Substitutions in a minibinder against a DUF7661 protein

The starting design is an arginine-rich helical minibinder of 83 residues, with no well-defined position on its target, a DUF7661 domain-containing protein from Nitrospirota.

Target sequence: MSDLKAESLSFDVFGRMMQAKRIDGRWQLFLVGAEGKKRPVPDVSVPPHLSAEELLTFLDDLYHEFASPSHPSVRRC

Starting design: NLSEEERREVPRDVQFFVEQTDDELAGLPPRQRRAFRRHRNVFRRYGDRMSIRELNQLRRRLLRRMGVRTADELRELIRRARQ

A model of the two together, with the target as the first chain:
Amino acid sequence: MSDLKAESLSFDVFGRMMQAKRIDGRWQLFLVGAEGKKRPVPDVSVPPHLSAEELLTFLDDLYHEFASPSHPSVRRC
Amino acid sequence: NLSEEERREVPRDVQFFVEQTDDELAGLPPRQRRAFRRHRNVFRRYGDRMSIRELNQLRRRLLRRMGVRTADELRELIRRARQ
């Protein structure tokens, strides 16, 4: 049941939609545009073997400078 | 590809980042202090699970956020902020 959804997770990263896909045992990040078009996030390597909750914390830590009152934390969608 | 120099520098620099306490960072401007603390937390929690190339990418990101080119410049920035 959850295995298919565990291979792809969506996050609201301070107002920017990102998708994490598990490819070859690693998370890879994509920006998701308004049309659902995915573009790889450049120059960011996600630590291997992170759980979904660890990935949430990682993104919140890495992108924290974009926090605002309307987007105070990264949220899983 | 990392040079042999980078292969020695990256572990050394990451060790320096993870060892800084909040007191040692207190003199930094708030945005730089927060950026450093957040990257330090990532290195502390996940550094043992990252390859040297992944560590270097995060190291370079931190240096950019701090407005310096090298970890030696970052060491000096932090040292001067403590004065």

All structures here are modelled, and all binding effects are predicted from those models rather than measured. Each round makes substitutions in the binder and compares the result with the reference, the best design so far.

1. Q: Is Tyr46Asn predicted to make a worse binder in this round? A: Yes, it is expected to bind worse. A small amide replaces an aromatic ring in the binder's third helix. Neither version settles on the target, so contacts cannot explain the loss. The starting design remains the reference.

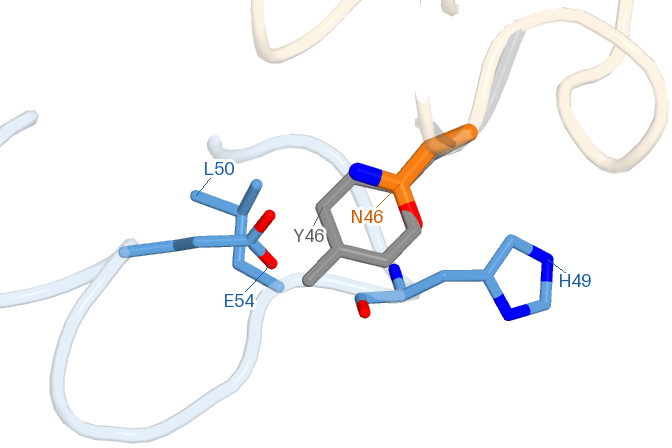
Tyr46Asn near target His49, Leu50 and Glu54, with the old binder laid onto the new pose, the old side chain gray, the new one orange and target residues blue. Dashes in these pictures mark polar contacts in a single prediction; the description keeps to bonds found in a majority of the models.

2. Q: How do Val42Trp, Glu54Val and Arg65Tyr look for binding? A: Poor; predicted binding deteriorates. The third helix gains a bulky ring and the fourth loses two charges, but the binder's placement stays uncertain and no single cause emerges. The reference is unchanged.

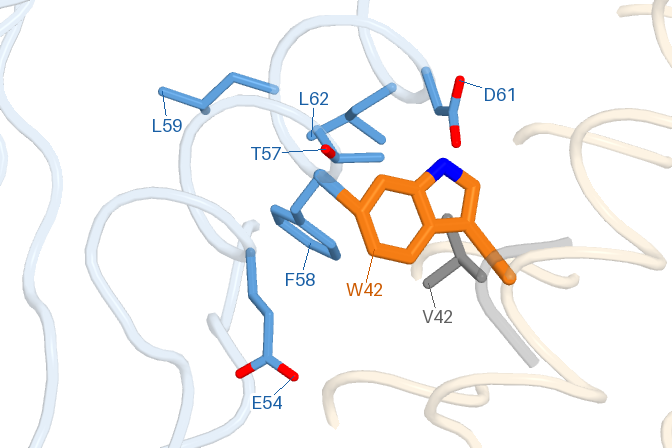
Val42Trp with target Thr57, Phe58, Asp61 and Leu62.

3. Q: Are Arg38Glu, Asn41Ile and Arg49Val likely to harm binding? A: Yes, they are predicted to be harmful. They reverse a charge and add a hydrophobic group in the third helix, and remove a charge from the following loop. There are again no reliable contacts to interpret, and the set is dropped.

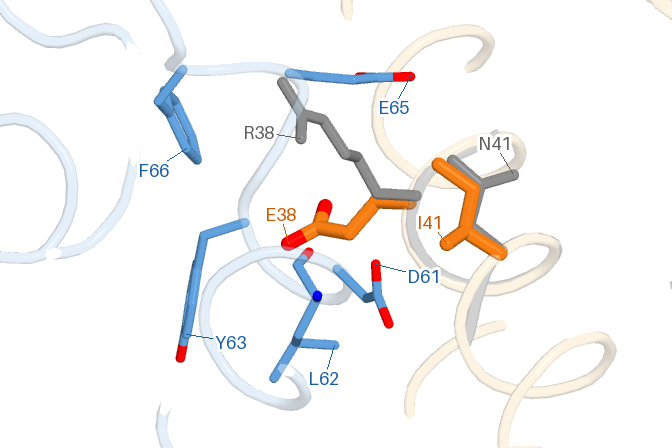
Arg38Glu and Asn41Ile near target Asp61, Leu62 and Glu65, with the old binder laid onto the new pose.

4. Q: Would I regret ordering Arg45Val with Arg61Lys? A: Probably; modelled binding gets worse. The third helix loses a positive charge, while the fourth keeps one on a different side chain. Without a settled pose the cause is unclear, and the starting design stands.

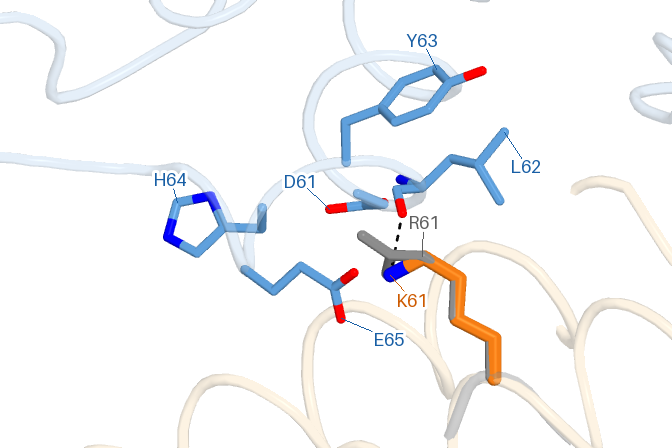
Arg61Lys near target Leu62, Tyr63 and Glu65, with the old binder laid onto the new pose.

5. Q: Do Tyr46Phe and Arg61Asn make a worse binder than the reference? A: No, it is predicted to bind better. A definite pose appears, with binder Phe46 against target Leu50, Glu54 and Phe58, while binder Asn61 makes no lasting contact. A ring without a hydroxyl plausibly suits this largely hydrophobic patch, although the two effects are not separated. This becomes the reference.

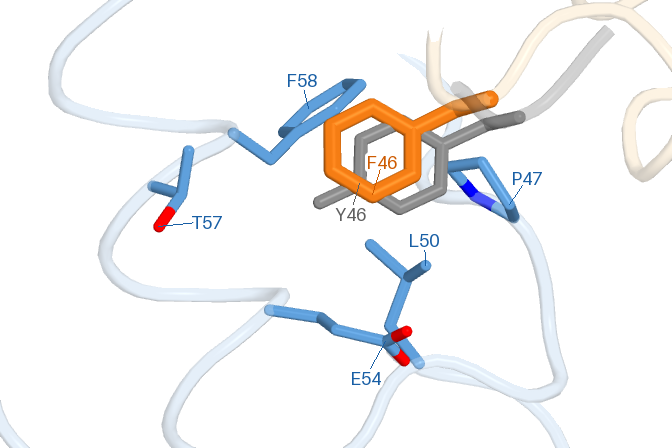
Tyr46Phe with target Pro47, Leu50, Glu54, Thr57 and Phe58.

6. Q: How do Asn41Val, Phe46Tyr and Glu54Leu look for binding? A: Poor; computed binding declines, and the pose dissolves. In the reference, binder Asn41 rests on target Asp61, and binder Glu54 forms a salt bridge with target Arg26. Losing that charge pair could matter, as could returning a hydroxyl to the hydrophobic patch. None is kept.

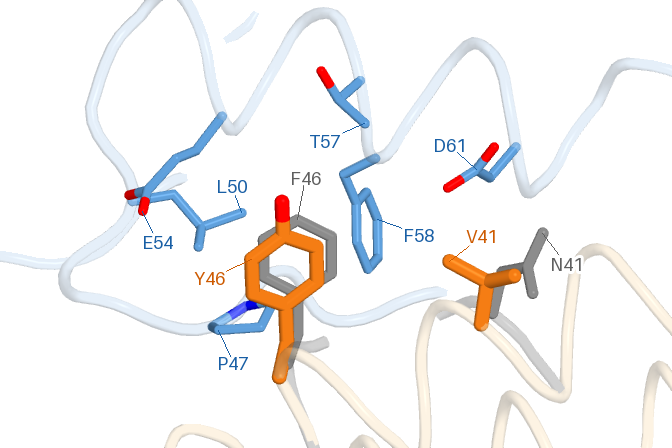
Phe46Tyr and Asn41Val near target Leu50, Phe58 and Asp61, with the variant laid onto the earlier design's pose.

7. Q: Is Glu54Asp likely to harm binding? A: No, it is predicted to be about neutral. The shorter acid in the binder's fourth helix still pairs with target Arg26 and touches target Ser45, now also forming a hydrogen bond to it. Either length seems to serve, and the reference keeps its glutamate.

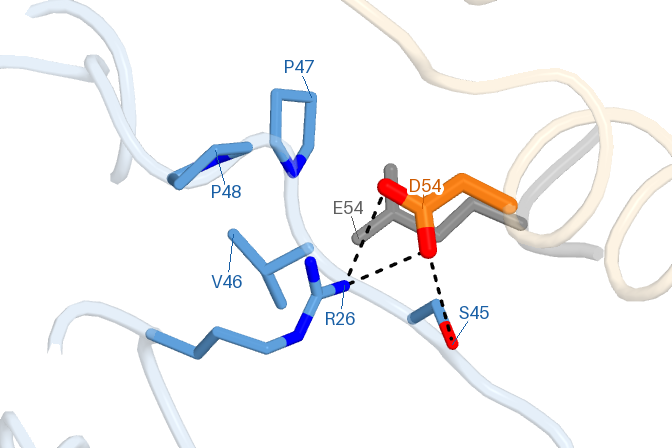
Glu54Asp with target Arg26, Ser45 and Pro47.

8. Q: Would I regret ordering Arg37Ile, Leu58Ile and Asn61Arg? A: No, predicted binding improves. None of the old side chains holds a steady contact, and neither does binder Ile37. Binder Ile58, however, reaches target Leu62. The restored binder Arg61 lies against target Leu62 and Tyr63, hydrogen-bonds to that leucine's backbone and pairs with target Glu65. Elsewhere, binder Arg38 gains a salt bridge to target Asp60, while binder His39 and Arg49 release target Leu62 and His49, respectively. The fourth helix's added grip may explain the gain, and all three substitutions enter the reference.

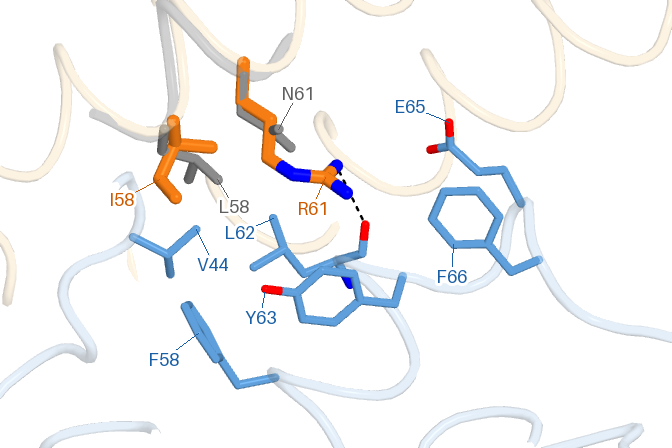
Asn61Arg and Leu58Ile with target Val44, Leu62, Tyr63 and Glu65.

9. Q: Does Ala35Ile make a worse binder than the reference? A: No, it is predicted to bind far better. The alanine in the binder's third helix only grazes target Glu65, whereas isoleucine packs against it. Glutamate has a hydrocarbon stem beneath its charge, which the larger side chain may cover. The gain belongs to this substitution alone, and it is carried forward.

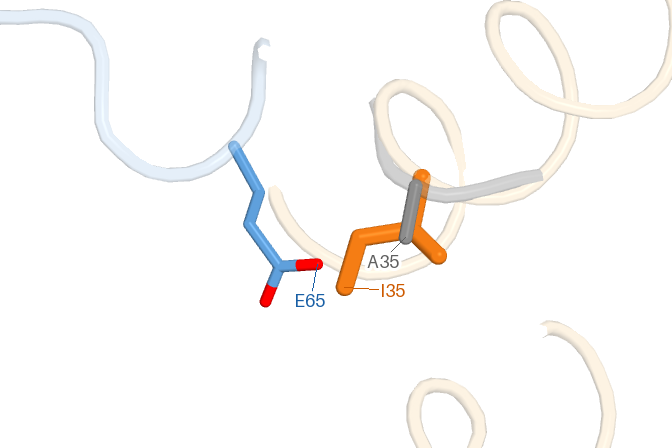
Ala35Ile with target Glu65.

10. Q: How does Arg65Trp look for binding? A: Poor; modelled binding weakens. Binder Arg65, in the fourth helix, both touches target Glu65 and forms a salt bridge with it. Tryptophan keeps the packing and extends it to target Phe66, but has no charge. The added surface apparently fails to repay the lost salt bridge, so arginine stays.

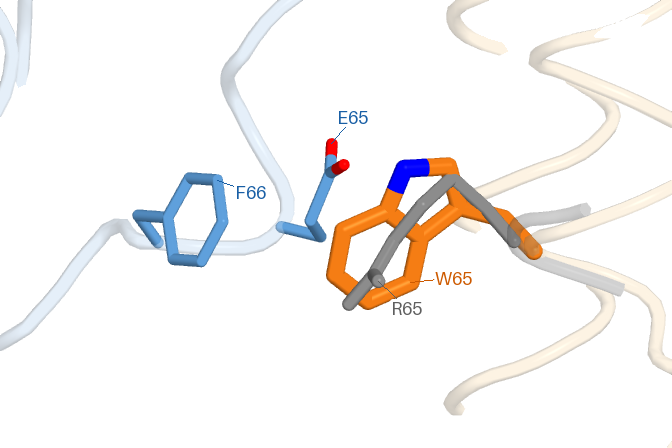
Arg65Trp with target Glu65 and Phe66.

11. Q: Are Arg38Leu and Phe46Tyr likely to harm binding? A: Yes, the predicted harm is large, and no dependable pose remains. In the reference, binder Arg38 pairs with target Asp60 and Asp61 and hydrogen-bonds to target His64, while binder Phe46 nestles among target Pro47, Leu50, Glu54, Thr57 and Phe58. The pair puts a hydrophobic group in polar surroundings and a hydroxyl in mostly hydrophobic ones. Either mismatch could be responsible, and both are discarded.

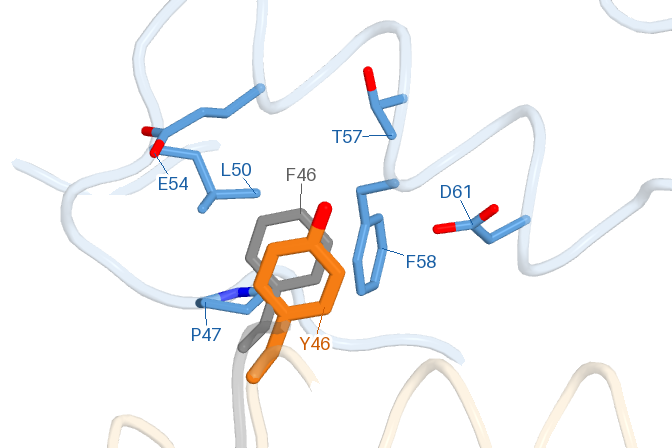
Phe46Tyr with target Pro47, Leu50, Thr57 and Phe58.

12. Q: Would I regret ordering Asn41Ala with Gln57Trp? A: Probably; binding is predicted to worsen. Binder position 41 only brushes target Asp61 in either form. Binder Gln57 touches target Asp43 and hydrogen-bonds to target Ser45. Tryptophan instead bonds to the backbone of target Asp43 and spreads over target Val44, Ser45 and Leu62. Binder Ile58 leaves target Leu62, and binder Glu54 meets target Ser45. These exchanges do not clearly explain the decline. The reference holds.

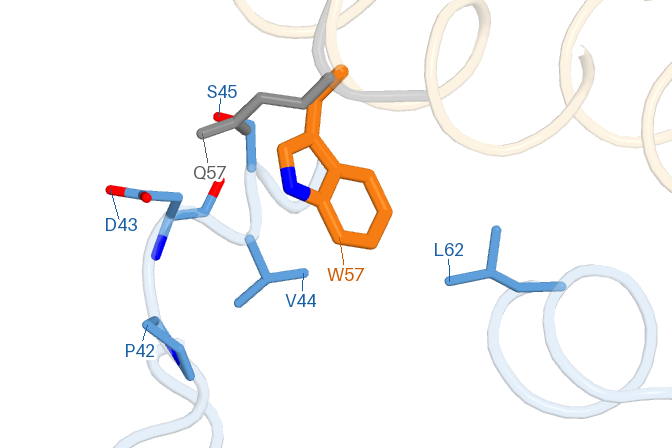
Gln57Trp with target Asp43, Val44, Ser45 and Leu62.

13. Q: Do Val14Ile, Ile35Ala and Val42Leu make a worse binder than the reference? A: Yes, it is expected to bind worse. Binder position 14, in the first helix, has no steady target contact either way. Binder Leu42 adds target Leu62 to the valine's contacts with target Phe58 and Asp61, but binder Phe46 loses target Pro47, and binder Ala35 lets go of target Glu65. Undoing the substitution from round 9 is the likeliest cause. Nothing is carried forward.

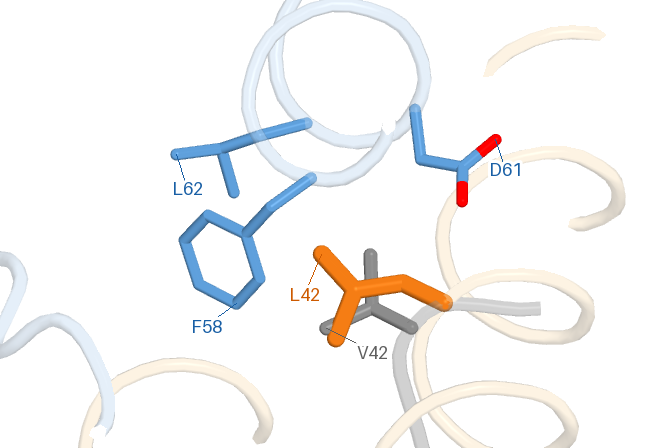
Val42Leu with target Phe58, Asp61 and Leu62.

14. Q: How do Arg38Leu, Arg45His and Arg65Trp look for binding? A: Very poor; predicted binding falls sharply, and the placement becomes uncertain. In the reference, binder Arg45 lies on target Thr57 and pairs with target Asp61, while binder Arg38 and Arg65 pair with the same acidic stretch. Removing all three arginines probably leaves too little positive charge facing it. The reference stays.

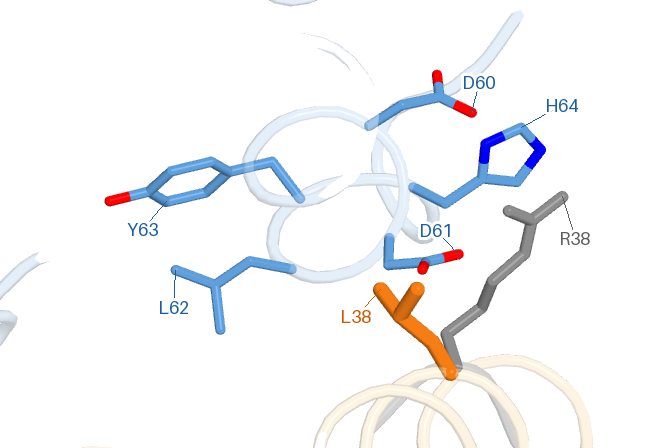
Arg38Leu near target Asp60, Asp61 and His64, with the variant laid onto the earlier design's pose.

15. Q: Are Phe46Pro, Glu54Asp and Arg61Glu likely to harm binding? A: Yes, severely so in the prediction, with the pose lost. Proline removes the ring that packs on target Leu50 and Phe58 and may distort the third helix. Binder Glu61 puts a negative charge where arginine pairs with target Glu65. These are likelier culprits than Glu54Asp, which is about neutral alone in round 7. The set is rejected.

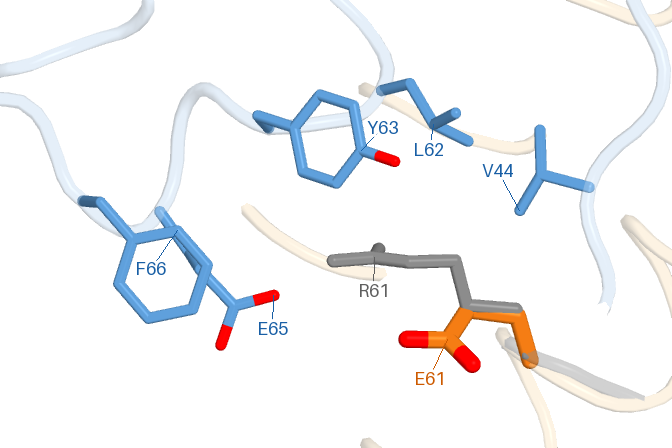
Arg61Glu near target Leu62, Tyr63 and Glu65, with the variant laid onto the earlier design's pose.

16. Q: Would I regret ordering Arg38Ser, Glu54Asp and Gln57Val? A: No, computed binding improves. Binder Ser38 gives up the arginine's salt bridges and hydrogen-bonds to the backbone of target Asp61 and Glu65. Binder Asp54 keeps target Arg26 and adds a hydrogen bond to target Ser45. Binder Val57 trades the glutamine's hydrogen bonds for packing along target Asp43, Val44 and Ser45. Binder Arg34 now touches target Glu65, binder Val42 reaches target Leu62, and binder Ile58 shifts from that leucine to target Val44. Binder Arg61 loses target Tyr63 and its backbone hydrogen bond. Smaller side chains may allow a closer fit, though none earns individual credit. All three are kept.

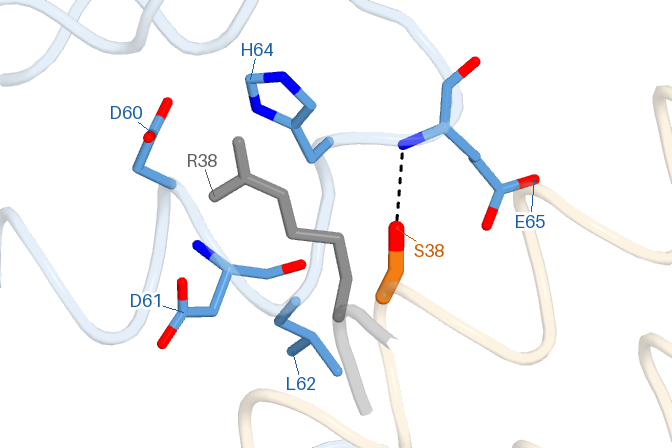
Arg38Ser with target Asp60, Asp61, His64 and Glu65.

The round 16 design is the best overall, with a well-defined interface and far better predicted binding than the start. It carries Ala35Ile, Arg37Ile, Arg38Ser, Tyr46Phe, Glu54Asp, Gln57Val and Leu58Ile.

Final design: NLSEEERREVPRDVQFFVEQTDDELAGLPPRQRRIFISHRNVFRRFGDRMSIRDLNVIRRRLLRRMGVRTADELRELIRRARQ

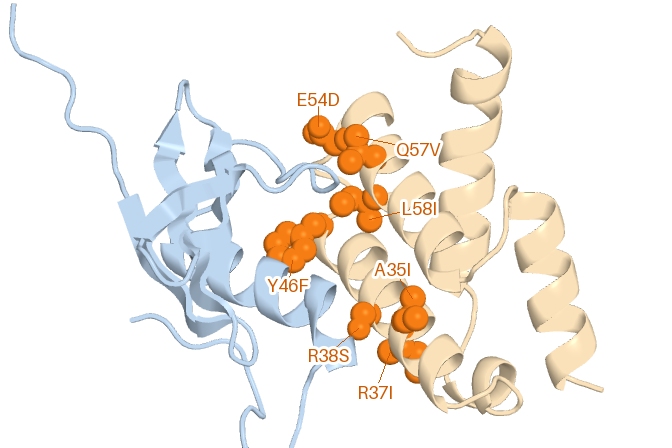
The whole final complex, with the target pale blue, the binder pale orange and side chains that differ from the start as orange spheres.

For this target, the predictions favor hydrophobic packing bordered by matched charges, supplied mainly by the binder's third and fourth helices. Binder Ile35 against target Glu65 has the clearest individual support. Binder Phe46 and Val42 cover target Leu50, Phe58 and Leu62, while the compact binder Val57 and Ile58 meet the target loop around Val44.

Around that packing, the models favor an acid at binder position 54 for target Arg26. In the final pose, binder Arg45 pairs with target Asp61, Arg49 with target Glu54, Arg61 and Arg64 with target Asp43, and Arg65 with target Glu65. Binder position 38 needs no charge, as a small polar serine can reach the target's backbone.

The predictions argue against alanine at binder position 35, tryptophan at 65 and asparagine at 46. With less certainty, since these come only in combinations, they also disfavor tyrosine or proline at 46, leucine at 38, tryptophan at 57 and a negative charge at 61.